Engineer: The site on our target, a UBP-type domain-containing protein from Streptomyces, sets aromatic and aliphatic side chains on strands beside loops rich in polar and acidic groups. How does a minibinder cover the greasy part while satisfying its polar neighbours?

The target sequence: MKQCTHADALPHPEPEPLSETCPECLATGTHPVQLRLCLVCGHVGCCDSSPRRHATEHHKETGHPVMRTFEPGESWRWCFVDHVLV

The starting binder, 93 residues long: SEEEADELVEELARRYARVIRLFRRILREGGGSLSPEEFLQRVVENGEASISLLDFAMFFYREVVLPEGLSEEEREALAERFVERIVEAALNQ

Co-folded model of the target and the binder:
Amino acid sequence: MKQCTHADALPHPEPEPLSETCPECLATGTHPVQLRLCLVCGHVGCCDSSPRRHATEHHKETGHPVMRTFEPGESWRWCFVDHVLV
Amino acid sequence: SEEEADELVEELARRYARVIRLFRRILREGGGSLSPEEFLQRVVENGEASISLLDFAMFFYREVVLPEGLSEEEREALAERFVERIVEAALNQ
């Protein structure tokens, strides 16, 4: 398993979600396929299967390295920098 | 050109088919009760780890695996419809 330290630097407790859904999708009238939560700042963005991929765009804009699923009943985190589950 | 478009369609069909076969193999090997995390871990272990594959795998999971109470035939139909929807969306870009 690939070693990743970016999850070790995350805020504790995790940030509160800044919104219930992807605000960029609301502003443009698109619908997210699934939602992700940035574990650095609480940004809620749509996943890469969505037309606009706002969670990935958020990472590109901010450098924030780790997000998790924001879907009910799921429990996983992803590091954009190291391309691994953390 | 029309020839280039036909080649793109064939490549998209092959790519999705290969990925979907991977997902279905993982489900078959893991039994019928993989959690989203377990499913995703196996996808990452058996595929090229990327956020796009991960998100596609979780989209597939939600549409095909998560629904309960389905016969094997009903789940197969969901898997086929999922493929059709994805190919259709890709061609309408």

Analyst: Every structure and change in binding here is predicted, not measured. Initially, the binder's second helix lays Leu40 and Val44 against target Leu85. On its third helix, Ile51 and Leu54 meet target Trp78, while Asp55 forms a salt bridge with target Arg36.

Engineer: True or false: editing binder Glu37 to Tyr and Met58 to Tyr weakens predicted binding.

Analyst: True, it is predicted to become far weaker. Binder Glu37, on the second helix, only grazes target Ser75 beforehand. Binder Met58, on the third, rests against target Glu74 and Trp76, and its backbone hydrogen-bonds to target Gln34. The variant has no reliable placement. The rings may be too bulky, but neither edit can be blamed alone.

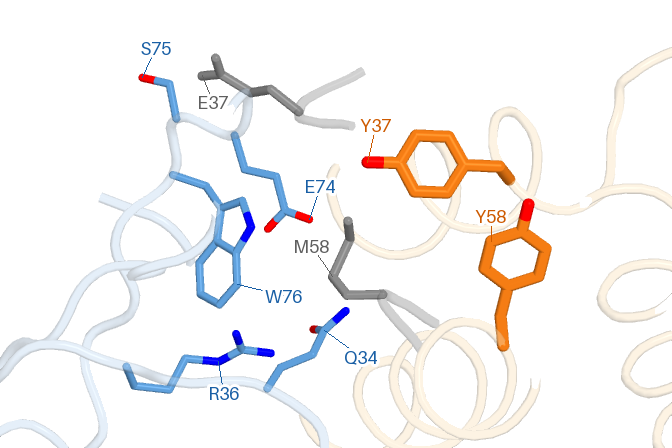
Binder Glu37 to Tyr and Met58 to Tyr, overlaid on the earlier pose near target Glu74, Ser75 and Trp76, with old side chains gray, new ones orange and target residues blue. Dashes in these pictures mark polar contacts in a single prediction; the text counts only contacts that most of the models share.

Engineer: Classify the predicted effect of binder Ser52 to Asn on affinity: enhancing, neutral or detrimental?

Analyst: Strongly detrimental, by prediction. This third-helix serine hydrogen-bonds to target Asp48, and with asparagine no dependable complex emerges. An amide can also donate hydrogen bonds, so its longer reach or different geometry may be the problem.

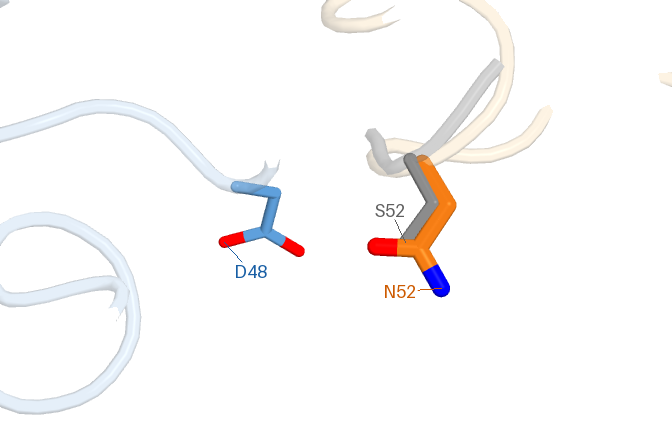
Binder Ser52 to Asn, overlaid on the earlier pose beside target Asp48.

Engineer: Would swapping the running best for the Ile51 to Trp variant improve our binder?

Analyst: No, a large setback is predicted. Binder Ile51 sits against target Met67, Trp78 and Phe80, whereas the variant's position is uncertain. Tryptophan suits that patch in hydrophobicity but probably needs more room than it offers.

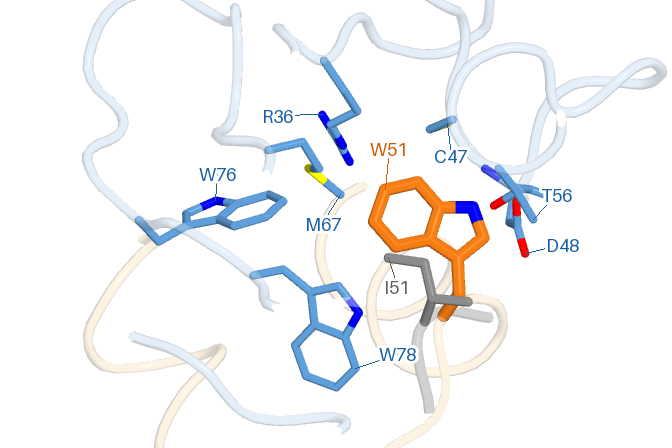
Binder Ile51 to Trp, overlaid on the earlier pose among target Met67, Trp76 and Trp78.

Engineer: Should I expect binder Ser50 to Leu to boost binding?

Analyst: No, expect a steep decline. Binder Ser50, in the loop before the third helix, only brushes target Trp78, yet the variant finds no convincing fit. That faint contact explains little; perhaps serine helps shape the turn into the helix.

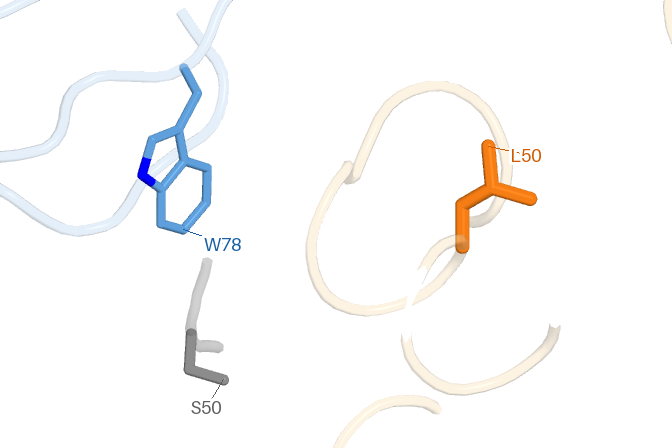
Binder Ser50 to Leu, overlaid on the earlier pose beside target Trp78.

Engineer: True or false: binder Ile51 to Tyr with Arg62 to Ile weakens predicted binding.

Analyst: True, it is modelled as weaker. Binder Tyr51 keeps isoleucine's partners, adds target Asp48 and Trp76, and hydrogen-bonds to target Arg36. Further along the helix, binder Arg62 has a salt bridge to target Glu71, a hydrogen bond to the Val33 backbone and contact with Gln34; its replacement simply leans on target Glu74. Lost polar bonds or crowding by tyrosine could be responsible.

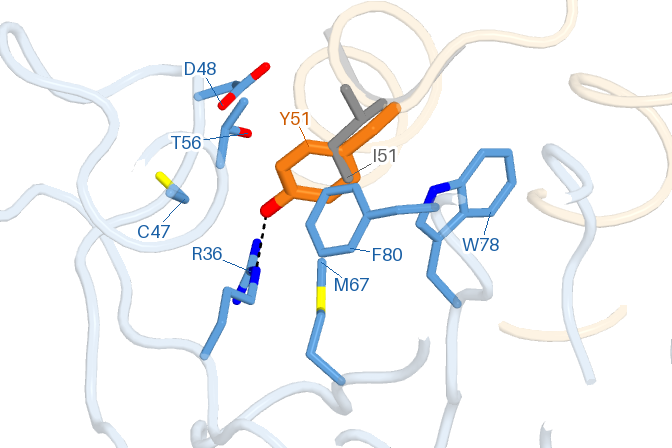
Binder Ile51 to Tyr, with target Arg36, Asp48, Met67, Trp78 and Phe80.

Engineer: How would you classify binder Ile51 to Pro with Phe59 to Ala: enhancing, neutral or detrimental?

Analyst: Detrimental to predicted affinity. Binder Pro51 retains target Trp78 and Phe80 and trades Met67 for Asp48. On the same helix, binder Phe59 covers target Val33, while alanine holds no lasting contact. Losing the ring may matter, as may proline's backbone constraint, but this round cannot separate them.

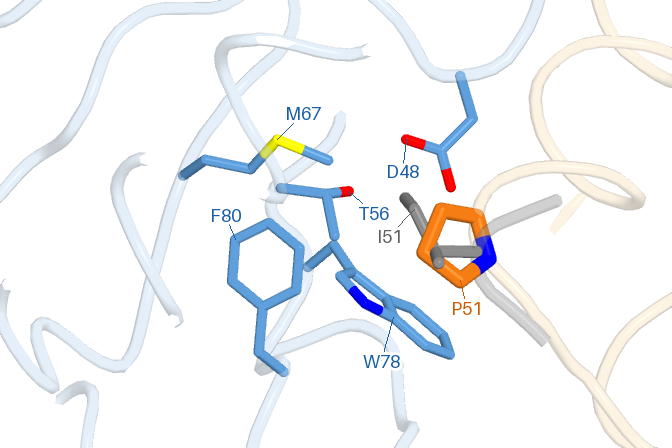
Binder Ile51 to Pro, with target Asp48, Met67, Trp78 and Phe80.

Engineer: Would the binder's Ile51 to Ala variant improve on the running best?

Analyst: Yes, an improvement is predicted, and it becomes the running best. Alanine keeps only target Phe80, giving up Met67 and Trp78. Elsewhere, however, binder Ala49 reaches target Trp78, binder Glu37 meets target Glu74, and the backbone of binder Ser52 hydrogen-bonds to target Asp48. A smaller side chain seems to let the surrounding surface settle better.

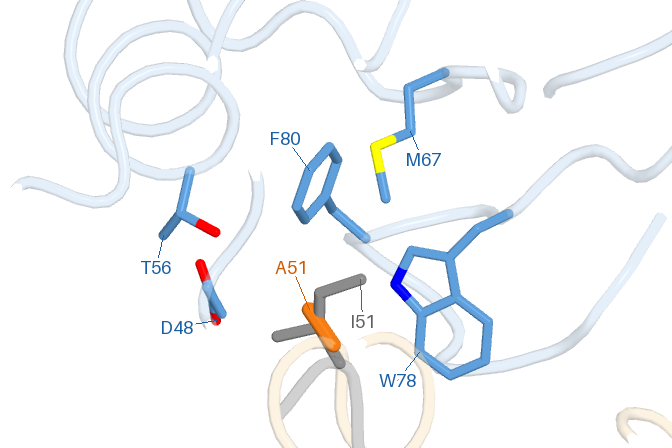
Binder Ile51 to Ala, with target Asp48, Met67, Trp78 and Phe80.

Engineer: Should I expect tighter binding from binder Phe59 to Asn?

Analyst: No, expect a large decline. The ring now lies against target Val33 and Ser49. Asparagine instead hydrogen-bonds to target Gln34 and Ser49, while binder Arg62 loses its bond to the target Val33 backbone and binder Pro36 leaves target Glu74. Hydrogen bonds, which compete with water, apparently cannot replace this nonpolar cover.

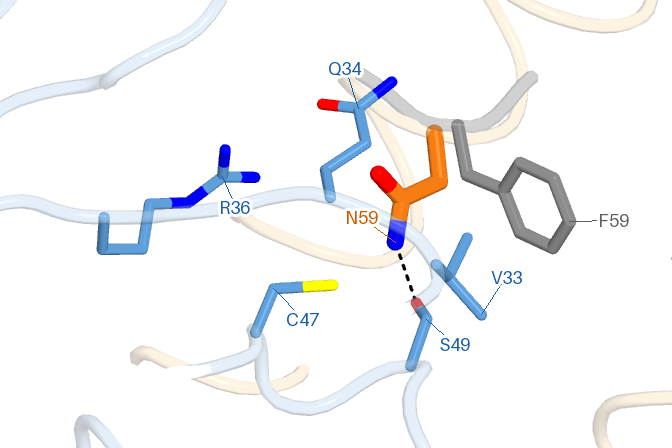
Binder Phe59 to Asn, with target Val33, Gln34 and Ser49.

Engineer: True or false: binder Glu37 to Lys lowers predicted affinity.

Analyst: True, the predicted drop is large. In the running best, binder Glu37 touches target Glu74 and Ser75 and hydrogen-bonds to the latter's backbone. With lysine, the binder cannot be placed with confidence. A positive charge near target Glu74 looks attractive, but lysine's side chain cannot accept a hydrogen bond, which may count for more.

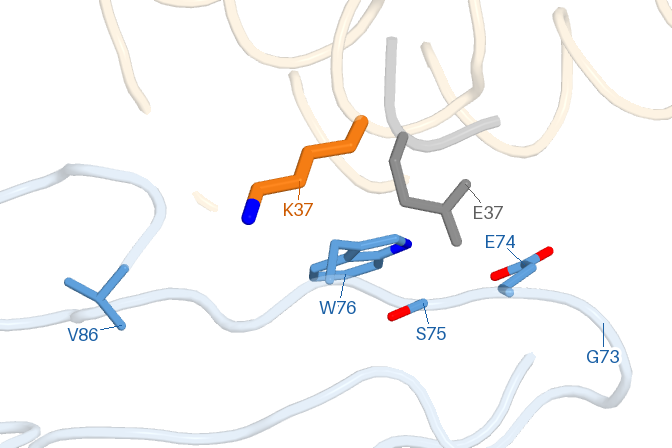
Binder Glu37 to Lys, with target Glu74, Ser75 and Trp76.

Engineer: Is binder Ala51 to Ile with Val65 to Ile enhancing, neutral or detrimental?

Analyst: Detrimental, as modelled. Binder Ile51 regains target Met67 and Trp78, but binder Glu37, Val44 and Ala49 part from target Glu74, Leu85 and Trp78, respectively. Binder position 65, late in the third helix, has no stable partner either way. The pattern fits the earlier preference for alanine, though the second edit could contribute.

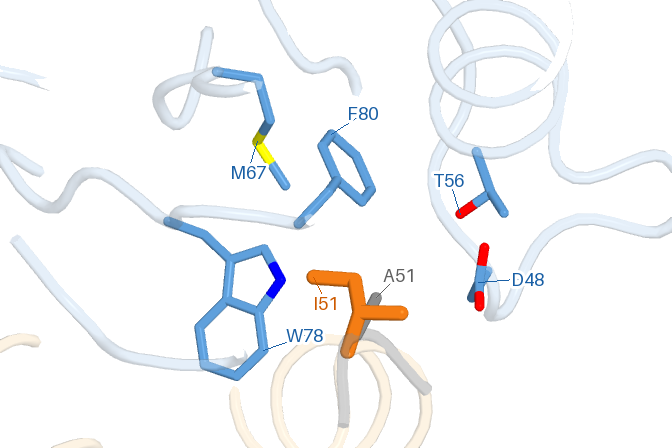
Binder Ala51 to Ile, with target Asp48, Met67, Trp78 and Phe80.

Engineer: Would adopting binder Glu11 to Arg and Leu54 to Ile improve our hit?

Analyst: Yes, predicted binding improves, and both edits join Ala51 in the running best. Binder position 11, on the first helix, has no persistent target contact before or after. Binder Ile54 lies against target Trp76 and Trp78, just as leucine does. The contacts don't explain the gain, and neither edit can take sole credit.

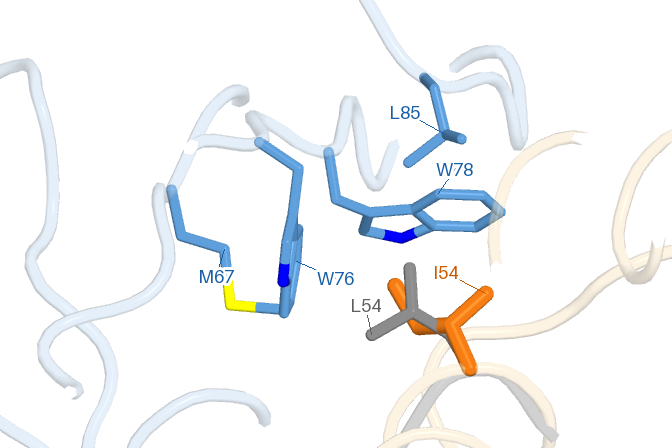
Binder Leu54 to Ile, with target Met67, Trp76, Trp78 and Leu85.

Engineer: Should I expect a boost from binder Leu8 to Val?

Analyst: No, expect about the same binding, so the running best stands. Neither side chain engages the target from this first-helix position, and the fold presumably tolerates the shorter one.

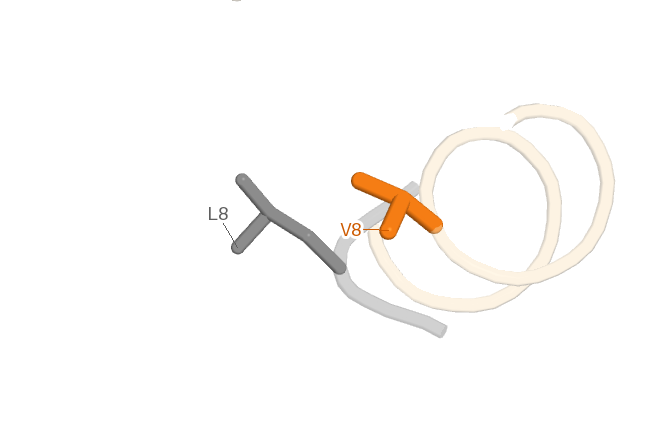
Binder Leu8 to Val, with no target residue near enough to draw.

Engineer: True or false: binder Leu12 to Glu with Pro67 to Ala weakens predicted binding.

Analyst: True, it is computed to be weaker. Neither the first-helix position 12 nor the loop position 67 holds onto the target in either design, yet binder Glu37 loses contact with target Glu74. Adding a charge or loosening the loop might disturb the binder's own fold.

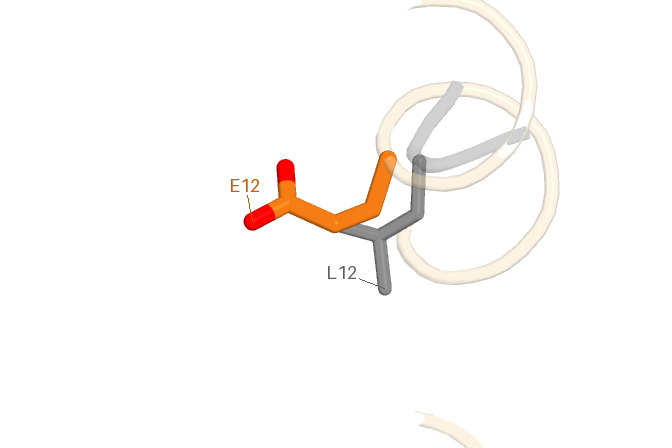
Binder Leu12 to Glu, with no target residue near enough to draw.

Engineer: Classify binder Ala51 to Asn with Phe56 to Leu: enhancing, neutral or detrimental?

Analyst: Neutral in predicted affinity, and neither edit is kept. Binder Asn51 retains target Phe80 and adds hydrogen bonds to Asp48 and Thr56. Binder Phe56, on the third helix, bonds through its backbone to target Ser49, which leucine merely skims. Binder Met58 also leaves target Glu74. Gains and losses may cancel.

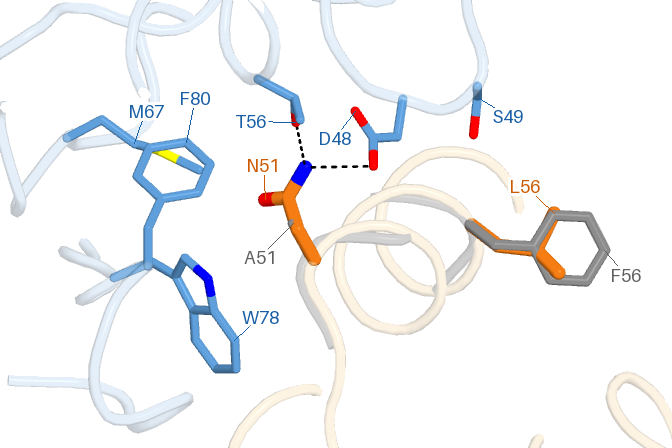
Binder Ala51 to Asn and Phe56 to Leu, with target Asp48, Ser49, Thr56 and Phe80.

Engineer: Would switching to binder Glu37 to Gln with Ala51 to Gly improve on the running best?

Analyst: No, a major setback is predicted. Binder Gln37 loses glutamate's hydrogen bond to the target Ser75 backbone and its contact with Glu74. Binder Gly51 leaves target Phe80 and only grazes Asp48 and Trp78. The missing charge, missing methyl group or glycine's flexibility could each contribute.

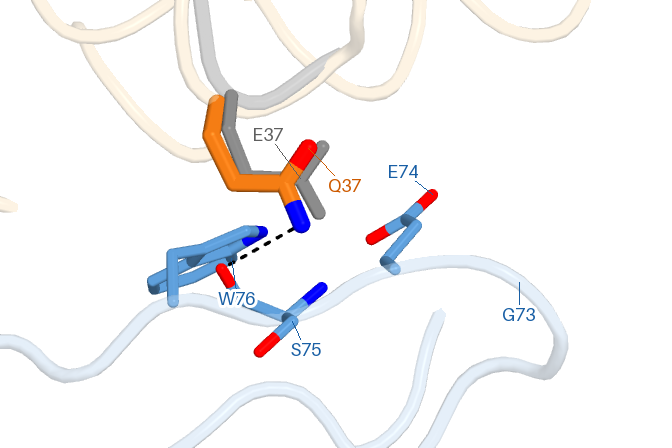
Binder Glu37 to Gln, with target Glu74, Ser75 and Trp76.

Engineer: Should I expect binder Met58 to Arg with Phe59 to Leu to boost binding?

Analyst: No, expect a sharp decline. Beforehand, binder Met58 covers target Glu74 and Trp76, and binder Phe59 covers target Val33 and Ser49. Afterwards, there is no trustworthy arrangement to inspect. Arginine could in principle pair with target Glu74, but the original nonpolar shapes may fit better; either edit could be the cause.

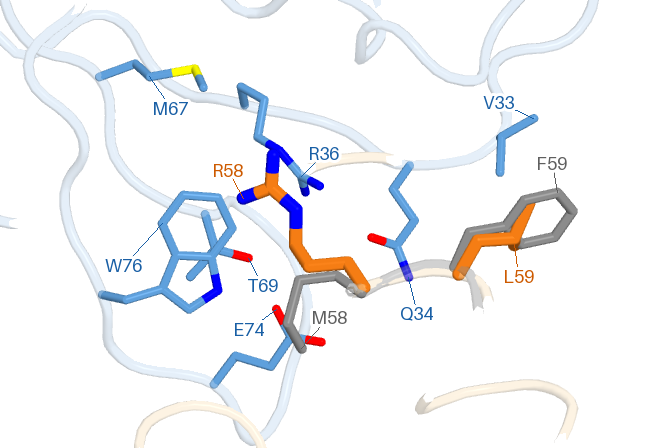
Binder Met58 to Arg and Phe59 to Leu, overlaid on the earlier pose near target Val33, Glu74 and Trp76.

Engineer: Which design comes out best overall?

Analyst: The one carrying Glu11 to Arg, Ile51 to Ala and Leu54 to Ile. It is predicted to bind far better than the start, with a confidently modelled interface.

Its sequence: SEEEADELVERLARRYARVIRLFRRILREGGGSLSPEEFLQRVVENGEASASLIDFAMFFYREVVLPEGLSEEEREALAERFVERIVEAALNQ

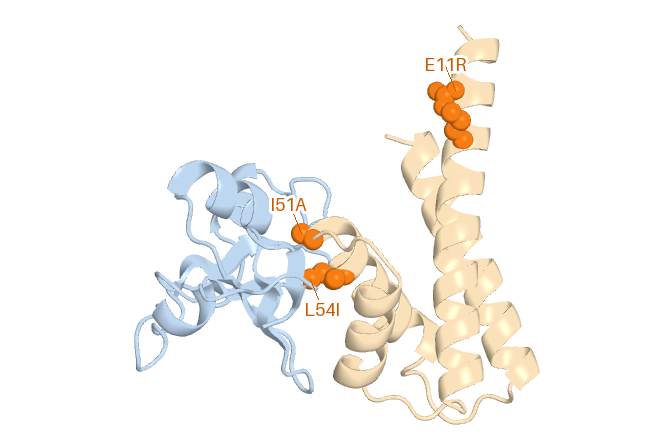
The whole final complex, target pale blue and binder pale orange, with binder Arg11, Ala51 and Ile54 as orange spheres.

Engineer: So what does this target want from a binder?

Analyst: The predictions favor nonpolar cover for target Trp76, Trp78 and Leu85, supplied by binder Leu40, Val44, Ala49, Ile54 and Met58, plus binder Phe59 over target Val33. Facing target Phe80, they favor a small alanine at binder position 51, though asparagine is tolerated in a paired edit.

Around that patch, they favor well-placed polar groups: binder Glu37 at the target Ser75 backbone, binder Ser52 at target Asp48, and binder Arg62 at the target Val33 backbone. Binder Asp55 pairs with target Arg36, although no round tests it.

On the binder, they argue against bulk at 51, lysine at 37, leucine at 50, and asparagine at 52 or 59. At this site, overall fit appears to matter more than extra contacts from any one side chain.